The binder covers a surface of β-strands and connecting loops on an RHS repeat domain-containing protein from Pseudomonas. The strands are rich in aromatic side chains, interspersed with small hydrophobic and basic ones. The binder is a 124-residue nanobody. All structures and binding effects described here are computed predictions, not measurements.

Target sequence: VTAYQYDDAGRLVAFFSGDDEPTSYEHDNGFVRVVRRGQAVWKYERNDQGDITRKTDPNGHVTDYSYNKYGQLTGVWYPDHNCHRLVWNERGQLTEEQLPNGGVKRYRYDDLGRQVAREDEYGALTQYQW

Starting nanobody: EVQLVESGGGLVQPGGSLRLSCAASRFGFSISKLYWVRQAPGKGLEWVSEINPNTGETKYPDSVKGRFTISRDNAKNTLYLQMNSLRPEDTAVYYCAASEPFIELFDGFGDLYRGQGTLVTVSS

This is the structural model for those sequences.
Amino acid sequence: VTAYQYDDAGRLVAFFSGDDEPTSYEHDNGFVRVVRRGQAVWKYERNDQGDITRKTDPNGHVTDYSYNKYGQLTGVWYPDHNCHRLVWNERGQLTEEQLPNGGVKRYRYDDLGRQVAREDEYGALTQYQW
Amino acid sequence: EVQLVESGGGLVQPGGSLRLSCAASRFGFSISKLYWVRQAPGKGLEWVSEINPNTGETKYPDSVKGRFTISRDNAKNTLYLQMNSLRPEDTAVYYCAASEPFIELFDGFGDLYRGQGTLVTVSS
């Protein structure tokens, strides 16, 4: 039986799955700081805007996150030192992802801000009509 | 803190259309994953749409594909669900939900935050 427990503000505080250990979510000032499942603990550090800047997994492995001045994610630095980079245009739209393996995904938008194309890391193009 | 408020539910005839809105109160919400989920009477939760707020990529289950469209207005921190060709089986309480990126969620829905829901009834 799967069950969810939310506090009065609609924030998840616990998740129960019948045979599994329960998961708990500790919030600090409205933001998740700690997730626990059995003995496993994930910890999260945040900037002044509330965006996660560092995650520490149960084994002590650290992932770091960087943001531009508009609060948009620009980089993820994994414990193995590989990096995922993200590029944003002046309208705040994601235009490119540079994957850790060197692949590149691209996105295009129309004048109304709607995504009209995406290109995966293998060059496969998906187009949308609005 | 993140707060989600759904609106736009109501009674509609089969074949009709309805547009749900979800206002998010938090600025800087652009990297959170966003969802619509529903719960029909006596049933469990069913996801009905997902949008990647960074890329605009959308996903739908077969039960609603072609009939429902999720969208987001980045400037207004508002999530929409356009529901067309409604059927009686679409009757449910619809929730918008959001997850923060990078937080471990074990249920696959990413519903760290969920609104109180809006009722959609599709009936003659």

Numbering runs sequentially along each chain and follows no antibody scheme. Every replacement is in the binder, and each step is made on, and compared with, the best design so far.

## Step 1: I103 and Y113

In CDR3, I103 nestles among target Y25, V32, Y44 and I52, while Y113 rests on target R11. How would I103->L/Y113->L change the interaction?

It is predicted to weaken it, so the starting design stays. The model cannot place this variant reliably, so contacts offer no explanation.

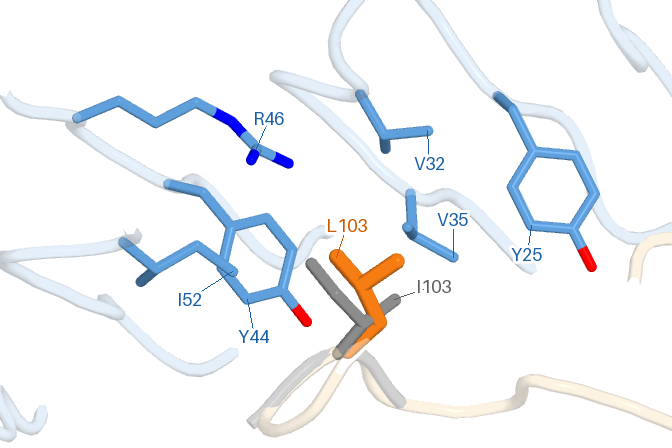
I103->L near target Y25, V32, Y44 and I52, with the old side chain gray, the new one orange and target residues blue. In every panel, a dashed line is a polar contact in that particular model; the discussion ignores those that don't recur across predictions.

## Step 2: G110

G110 in CDR3 has no lasting contact with the target. Would G110->A be expected to raise or lower binding?

Neither, most likely, and it is not kept. The alanine meets target Y4, but binder L112 leaves target L12, perhaps an even trade.

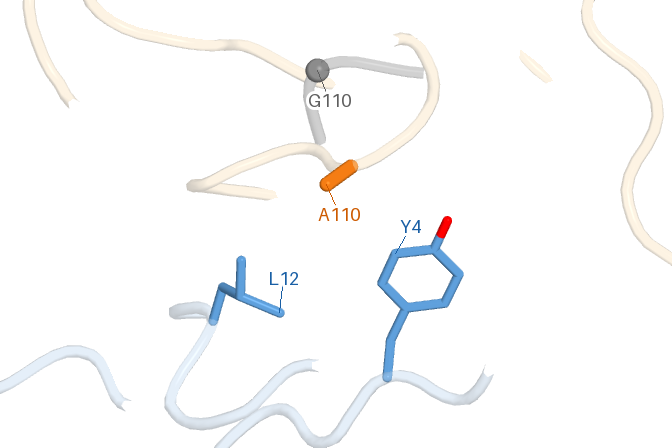
G110->A beside target Y4 and L12, with the old binder laid onto the new pose.

## Step 3: D111 and L112

In CDR3, D111 hydrogen-bonds to target Y6 through both side chain and backbone. L112 lies against target L12 and Y25 and pairs its backbone with that of L12. With D111->F/L112->I, would the binder hold on more firmly?

Yes, far more firmly in the prediction, and both replacements are carried forward. The backbone bonds survive, and F111 and framework L45 now lean on target Y4. Covering that tyrosine with hydrophobic groups plausibly outweighs the lost side-chain contacts, though neither replacement is tested alone.

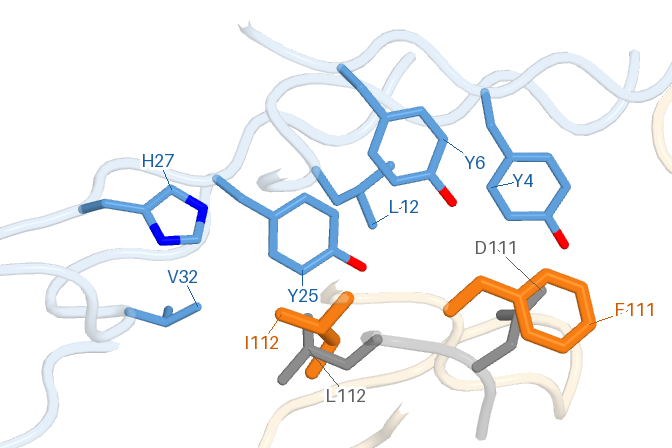
D111->F/L112->I with target Y4, Y6, L12 and Y25.

## Step 4: E104 and I112

E104 in CDR3 forms a salt bridge with target K55, lies against W42 and makes backbone bonds to Y25 and Y44. Binder I112 bonds to the backbone of target L12. How does E104->F/I112->E change predicted affinity?

It probably lowers it, and the pair is dropped. E112 reaches target V32, but F104 gives up the salt bridge and the bond to target Y25, which may be the greater cost.

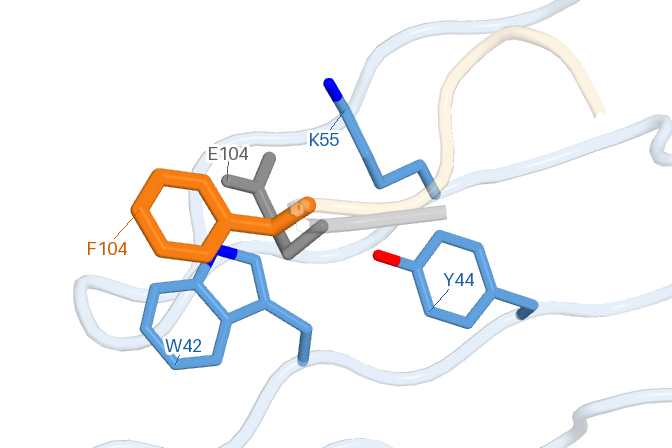
E104->F with target W42, Y44 and K55.

## Step 5: F106 and D107

In CDR3, F106 covers target T23, R37 and W42, and D107 contacts target F15 and hydrogen-bonds to S17. Is F106->G/D107->G favourable or unfavourable for binding?

Favourable, as computed, and both glycines are kept. They only graze the target, but E104 trades target K55 for V35 and a salt bridge with R37. A smaller, more flexible loop may let the glutamate settle there.

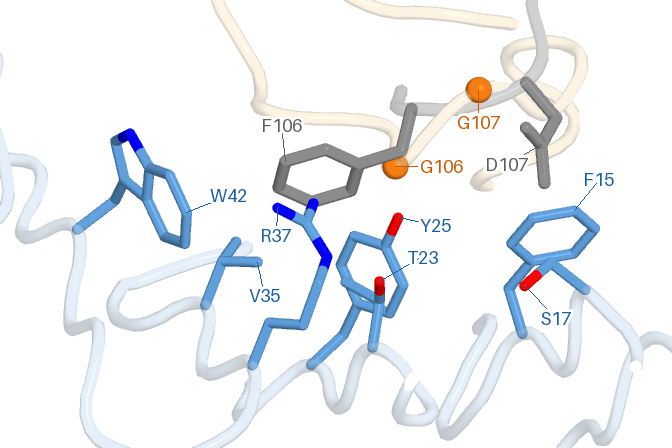
F106->G/D107->G with target F15, S17, T23, R37 and W42.

## Step 6: G107

G107 just brushes target F15. Would G107->E make the binder better or worse?

Far worse, the model predicts, so glycine stays. The new carboxylate sits near target D20, and binder E104 loses its packing against target V35 and R37. Repulsion between like charges probably unsettles the loop.

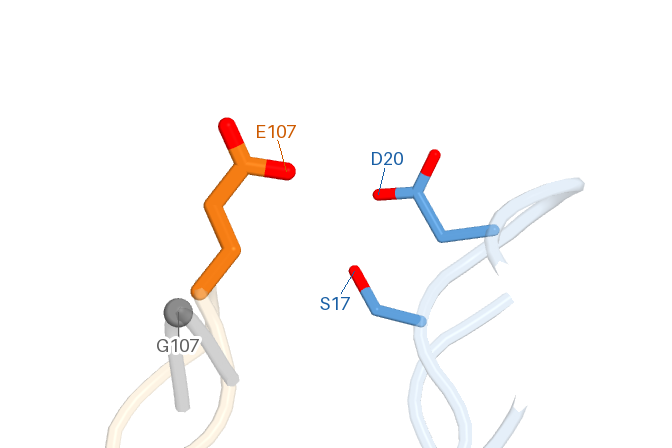
G107->E near target S17 and D20.

## Step 7: F29 and F111

F29 in CDR1 rests on target Q72, while F111 lies against target Y4 with its backbone bonded to Y6. How would F29->Y/F111->R change the interaction?

It is predicted to weaken it greatly, and neither is kept. Y29 only skims target Q49, D51 and G71. R111 swaps packing for a hydrogen bond to target Y4. Losing the ring contact may be responsible, but the two effects cannot be separated.

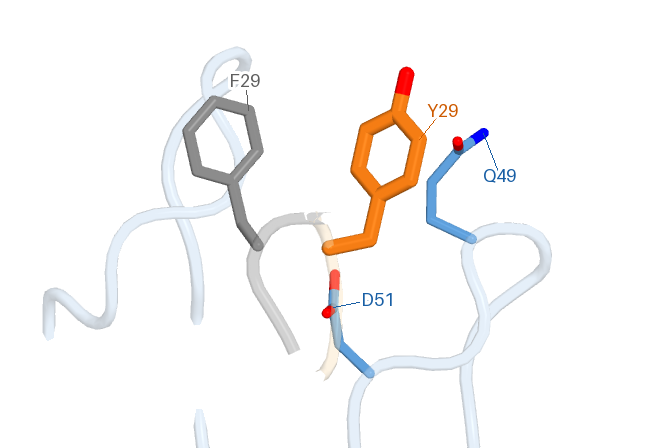
F29->Y near target Q49 and D51, with the old binder laid onto the new pose.

## Step 8: E104 and G110

E104 now contacts target V35, R37 and W42, with backbone bonds to Y25 and Y44. Binder G110 still has no regular partner. Would E104->P/G110->A be expected to raise or lower binding?

Lower it, most likely, so the pair is set aside. Proline has neither a charge for target R37 nor a backbone NH, and the bond to target Y44 disappears. Since A110 makes no lasting contact and looks neutral in step 2, proline is the likelier cause.

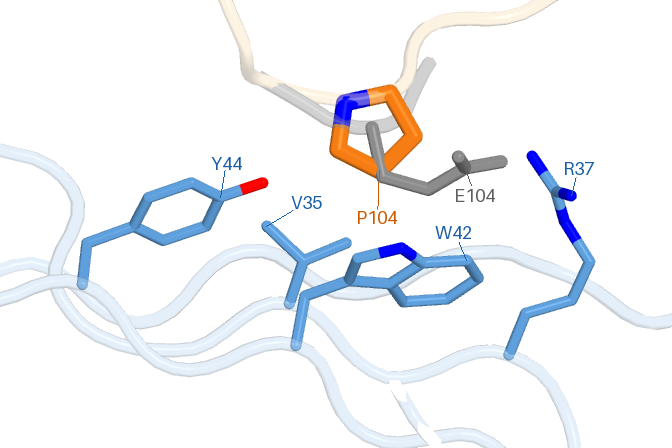
E104->P with target V35, R37, W42 and Y44.

## Step 9: E104 and F111

E104 pairs with target R37, and F111 covers target Y4. With E104->W/F111->L, would the binder hold on more firmly?

No, less firmly in the model, and both are discarded. L111 keeps the contacts of the phenylalanine. W104 spreads over target T23, R37 and W42 but loses the salt bridge and the bond to Y25, suggesting that bulk is a poor substitute for these polar links.

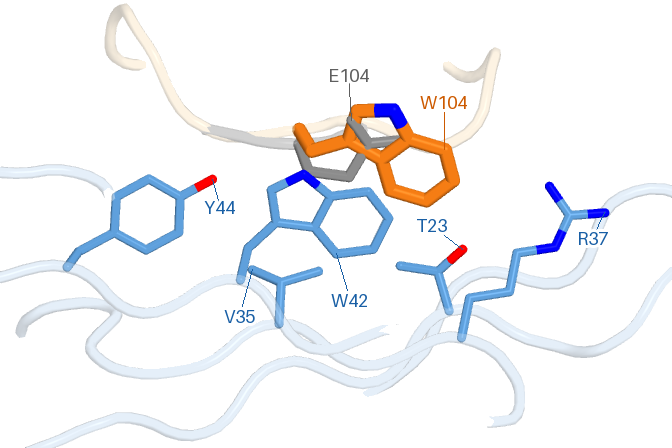
E104->W with target T23, R37, W42 and Y44.

## Step 10: F102

F102 in CDR3 sits against target I52, Y65 and L73, with backbone bonds to Y44 and K55. How does F102->L change predicted affinity?

It lowers it sharply, so phenylalanine stays. Leucine still touches target I52 and Y65 but loses L73 and both backbone bonds. The larger, flat ring probably fills this hydrophobic patch and holds the backbone in position.

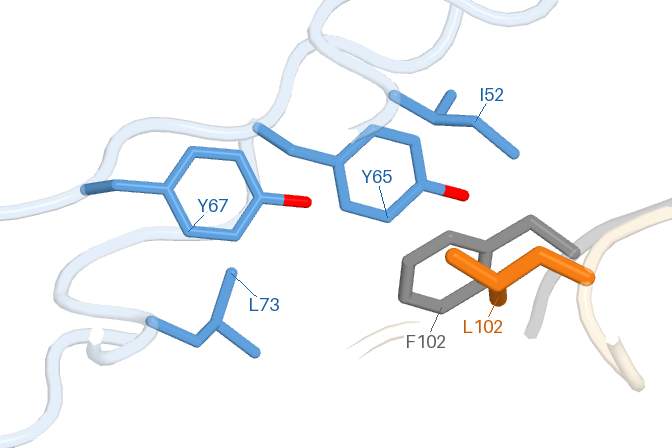
F102->L with target I52, Y65, Y67 and L73.

## Step 11: E104 and I112

E104 has its salt bridge to target R37, and I112 its backbone bond to target L12. Is E104->F/I112->N favourable or unfavourable for binding?

Strongly unfavourable, as computed, and it is not adopted. N112 keeps its bond, and F104 keeps both of its own while lying on target T23, R37 and W42. The missing charge is a plausible cause, though the asparagine may contribute.

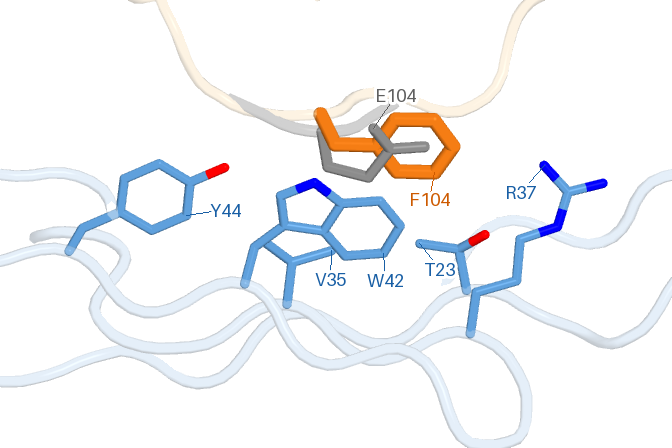
E104->F with target T23, V35, R37, W42 and Y44.

## Step 12: E104

E104 lies along target V35 and W42 while pairing with R37. Would E104->L alone make the binder better or worse?

Far worse, by prediction, so glutamate stays. Leucine preserves the backbone bonds and the contacts with target V35 and W42, but loses R37. As in every variant at position 104, binder F102 also loses its backbone bond to target K55. The glutamate therefore seems both to complement a basic patch and to steady the neighbouring backbone.

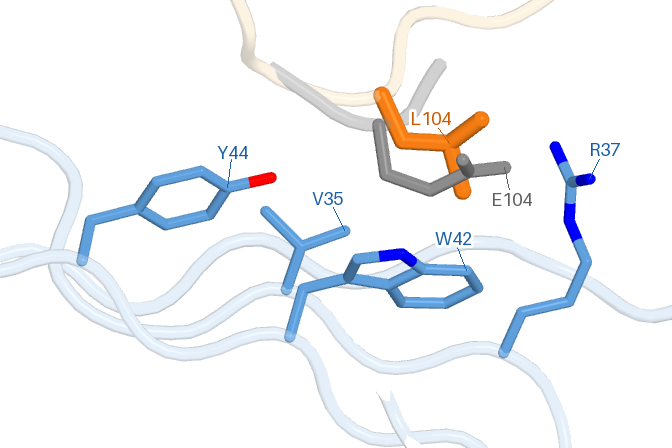
E104->L with target V35, R37, W42 and Y44.

## Step 13: F29

F29 in CDR1 leans on target Q72. How would F29->R change the interaction?

It is predicted to strengthen it, giving a new best design so far. R29 forms a salt bridge with target D51, hydrogen-bonds to the backbone of Y70 and lies along Y70 and G71. A long, positive side chain appears to suit loops that offer a carboxylate and a backbone carbonyl.

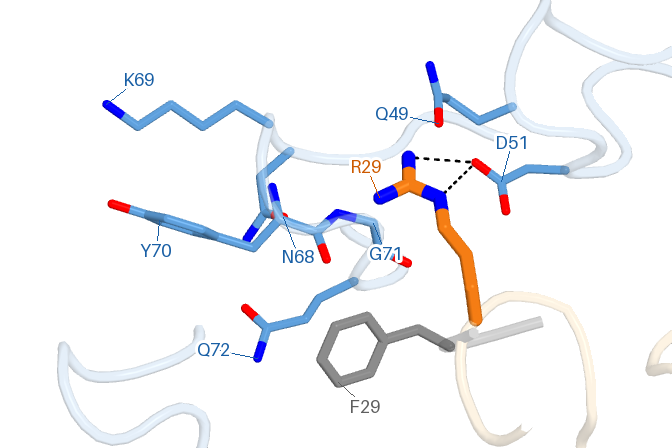
F29->R with target D51, Y70, G71 and Q72.

## Step 14: F109 and Y113

In CDR3, F109 makes a backbone bond to target Y4, and Y113 lightly touches target G10, R11, H27, G30, F31 and V32. Would F109->M/Y113->N be expected to raise or lower binding?

Lower it, most likely by a wide margin, so neither is kept. M109 retains the bond, whereas N113 reaches only target G10 and R11. The light contacts of the tyrosine may add up, although this pair does not isolate them.

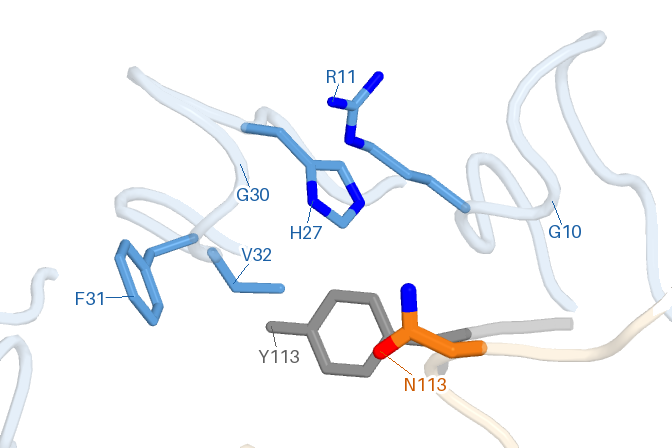
Y113->N with target G10, R11, H27, G30, F31 and V32.

## Step 15: F109 and I112

F109 and I112 engage target Y4 and L12, respectively, through backbone bonds. With F109->P/I112->L, would the binder hold on more firmly?

No, about as firmly as before in the model, and the best design so far stands. P109 exchanges its bond for packing against target Y4. L112 gains target Y25 as binder I103 loses it, and R29 loses its bond to target Y70. These shifts may roughly cancel.

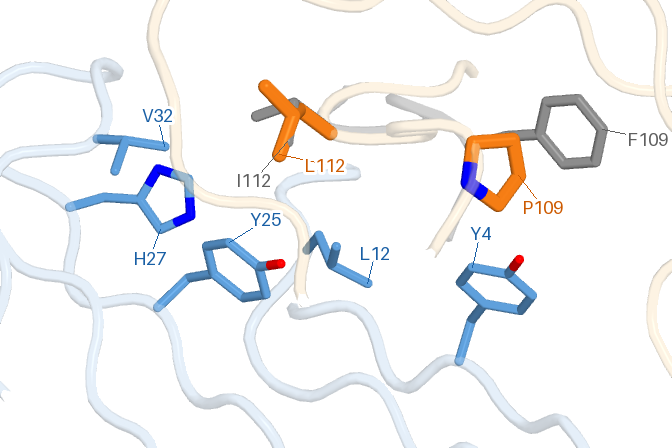
F109->P/I112->L with target Y4, L12 and Y25.

## Step 16: G107 and Y113

G107 grazes target F15, and Y113 skims the target around R11, H27 and V32. How does G107->A/Y113->T change predicted affinity?

It lowers it a great deal, and the pair is dropped. A107 brushes target F15 and S17, T113 reaches only target G10, and binder F111 loses its backbone bond to target Y6. A stiffer loop, the missing ring or both could be responsible.

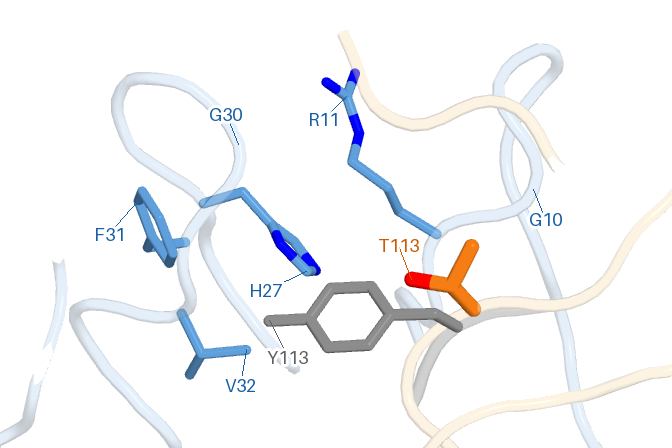
Y113->T with target G10, R11, H27 and V32.

## What this target wants

The best design overall comes from step 13 and carries F29->R/F106->G/D107->G/D111->F/L112->I. It is predicted to bind far better than the start, and its interface is modelled with confidence.

Final nanobody: EVQLVESGGGLVQPGGSLRLSCAASRFGRSISKLYWVRQAPGKGLEWVSEINPNTGETKYPDSVKGRFTISRDNAKNTLYLQMNSLRPEDTAVYYCAASEPFIELGGGFGFIYRGQGTLVTVSS

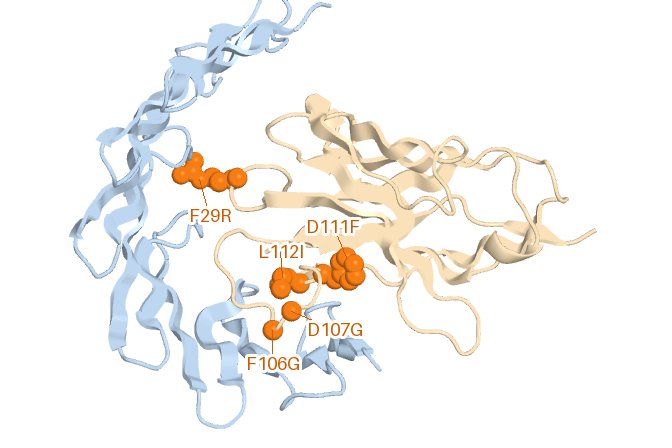
The final complex, with the target pale blue, the binder pale orange and side chains that differ from the start as orange spheres.

The predictions favor an interface carried mainly by CDR3. Binder position 102 suits an aromatic ring against target I52, Y65 and L73, with hydrophobic I103 alongside. Position 104 suits a glutamate facing target R37. Phenylalanine at 111 is favored beside target Y4, though the evidence comes from paired replacements. Backbone bonds from binder 109, 111, 112 and 114 fasten target Y4, Y6, L12 and G10, respectively, and an arginine at binder position 29 adds a link to target D51.

The predictions also favor glycines at binder 106 and 107 and, more tentatively, keeping Y113, which is never replaced alone. They argue against an acid near target D20, a leucine in place of the ring at 102, and hydrophobic substitutes for the glutamate at 104.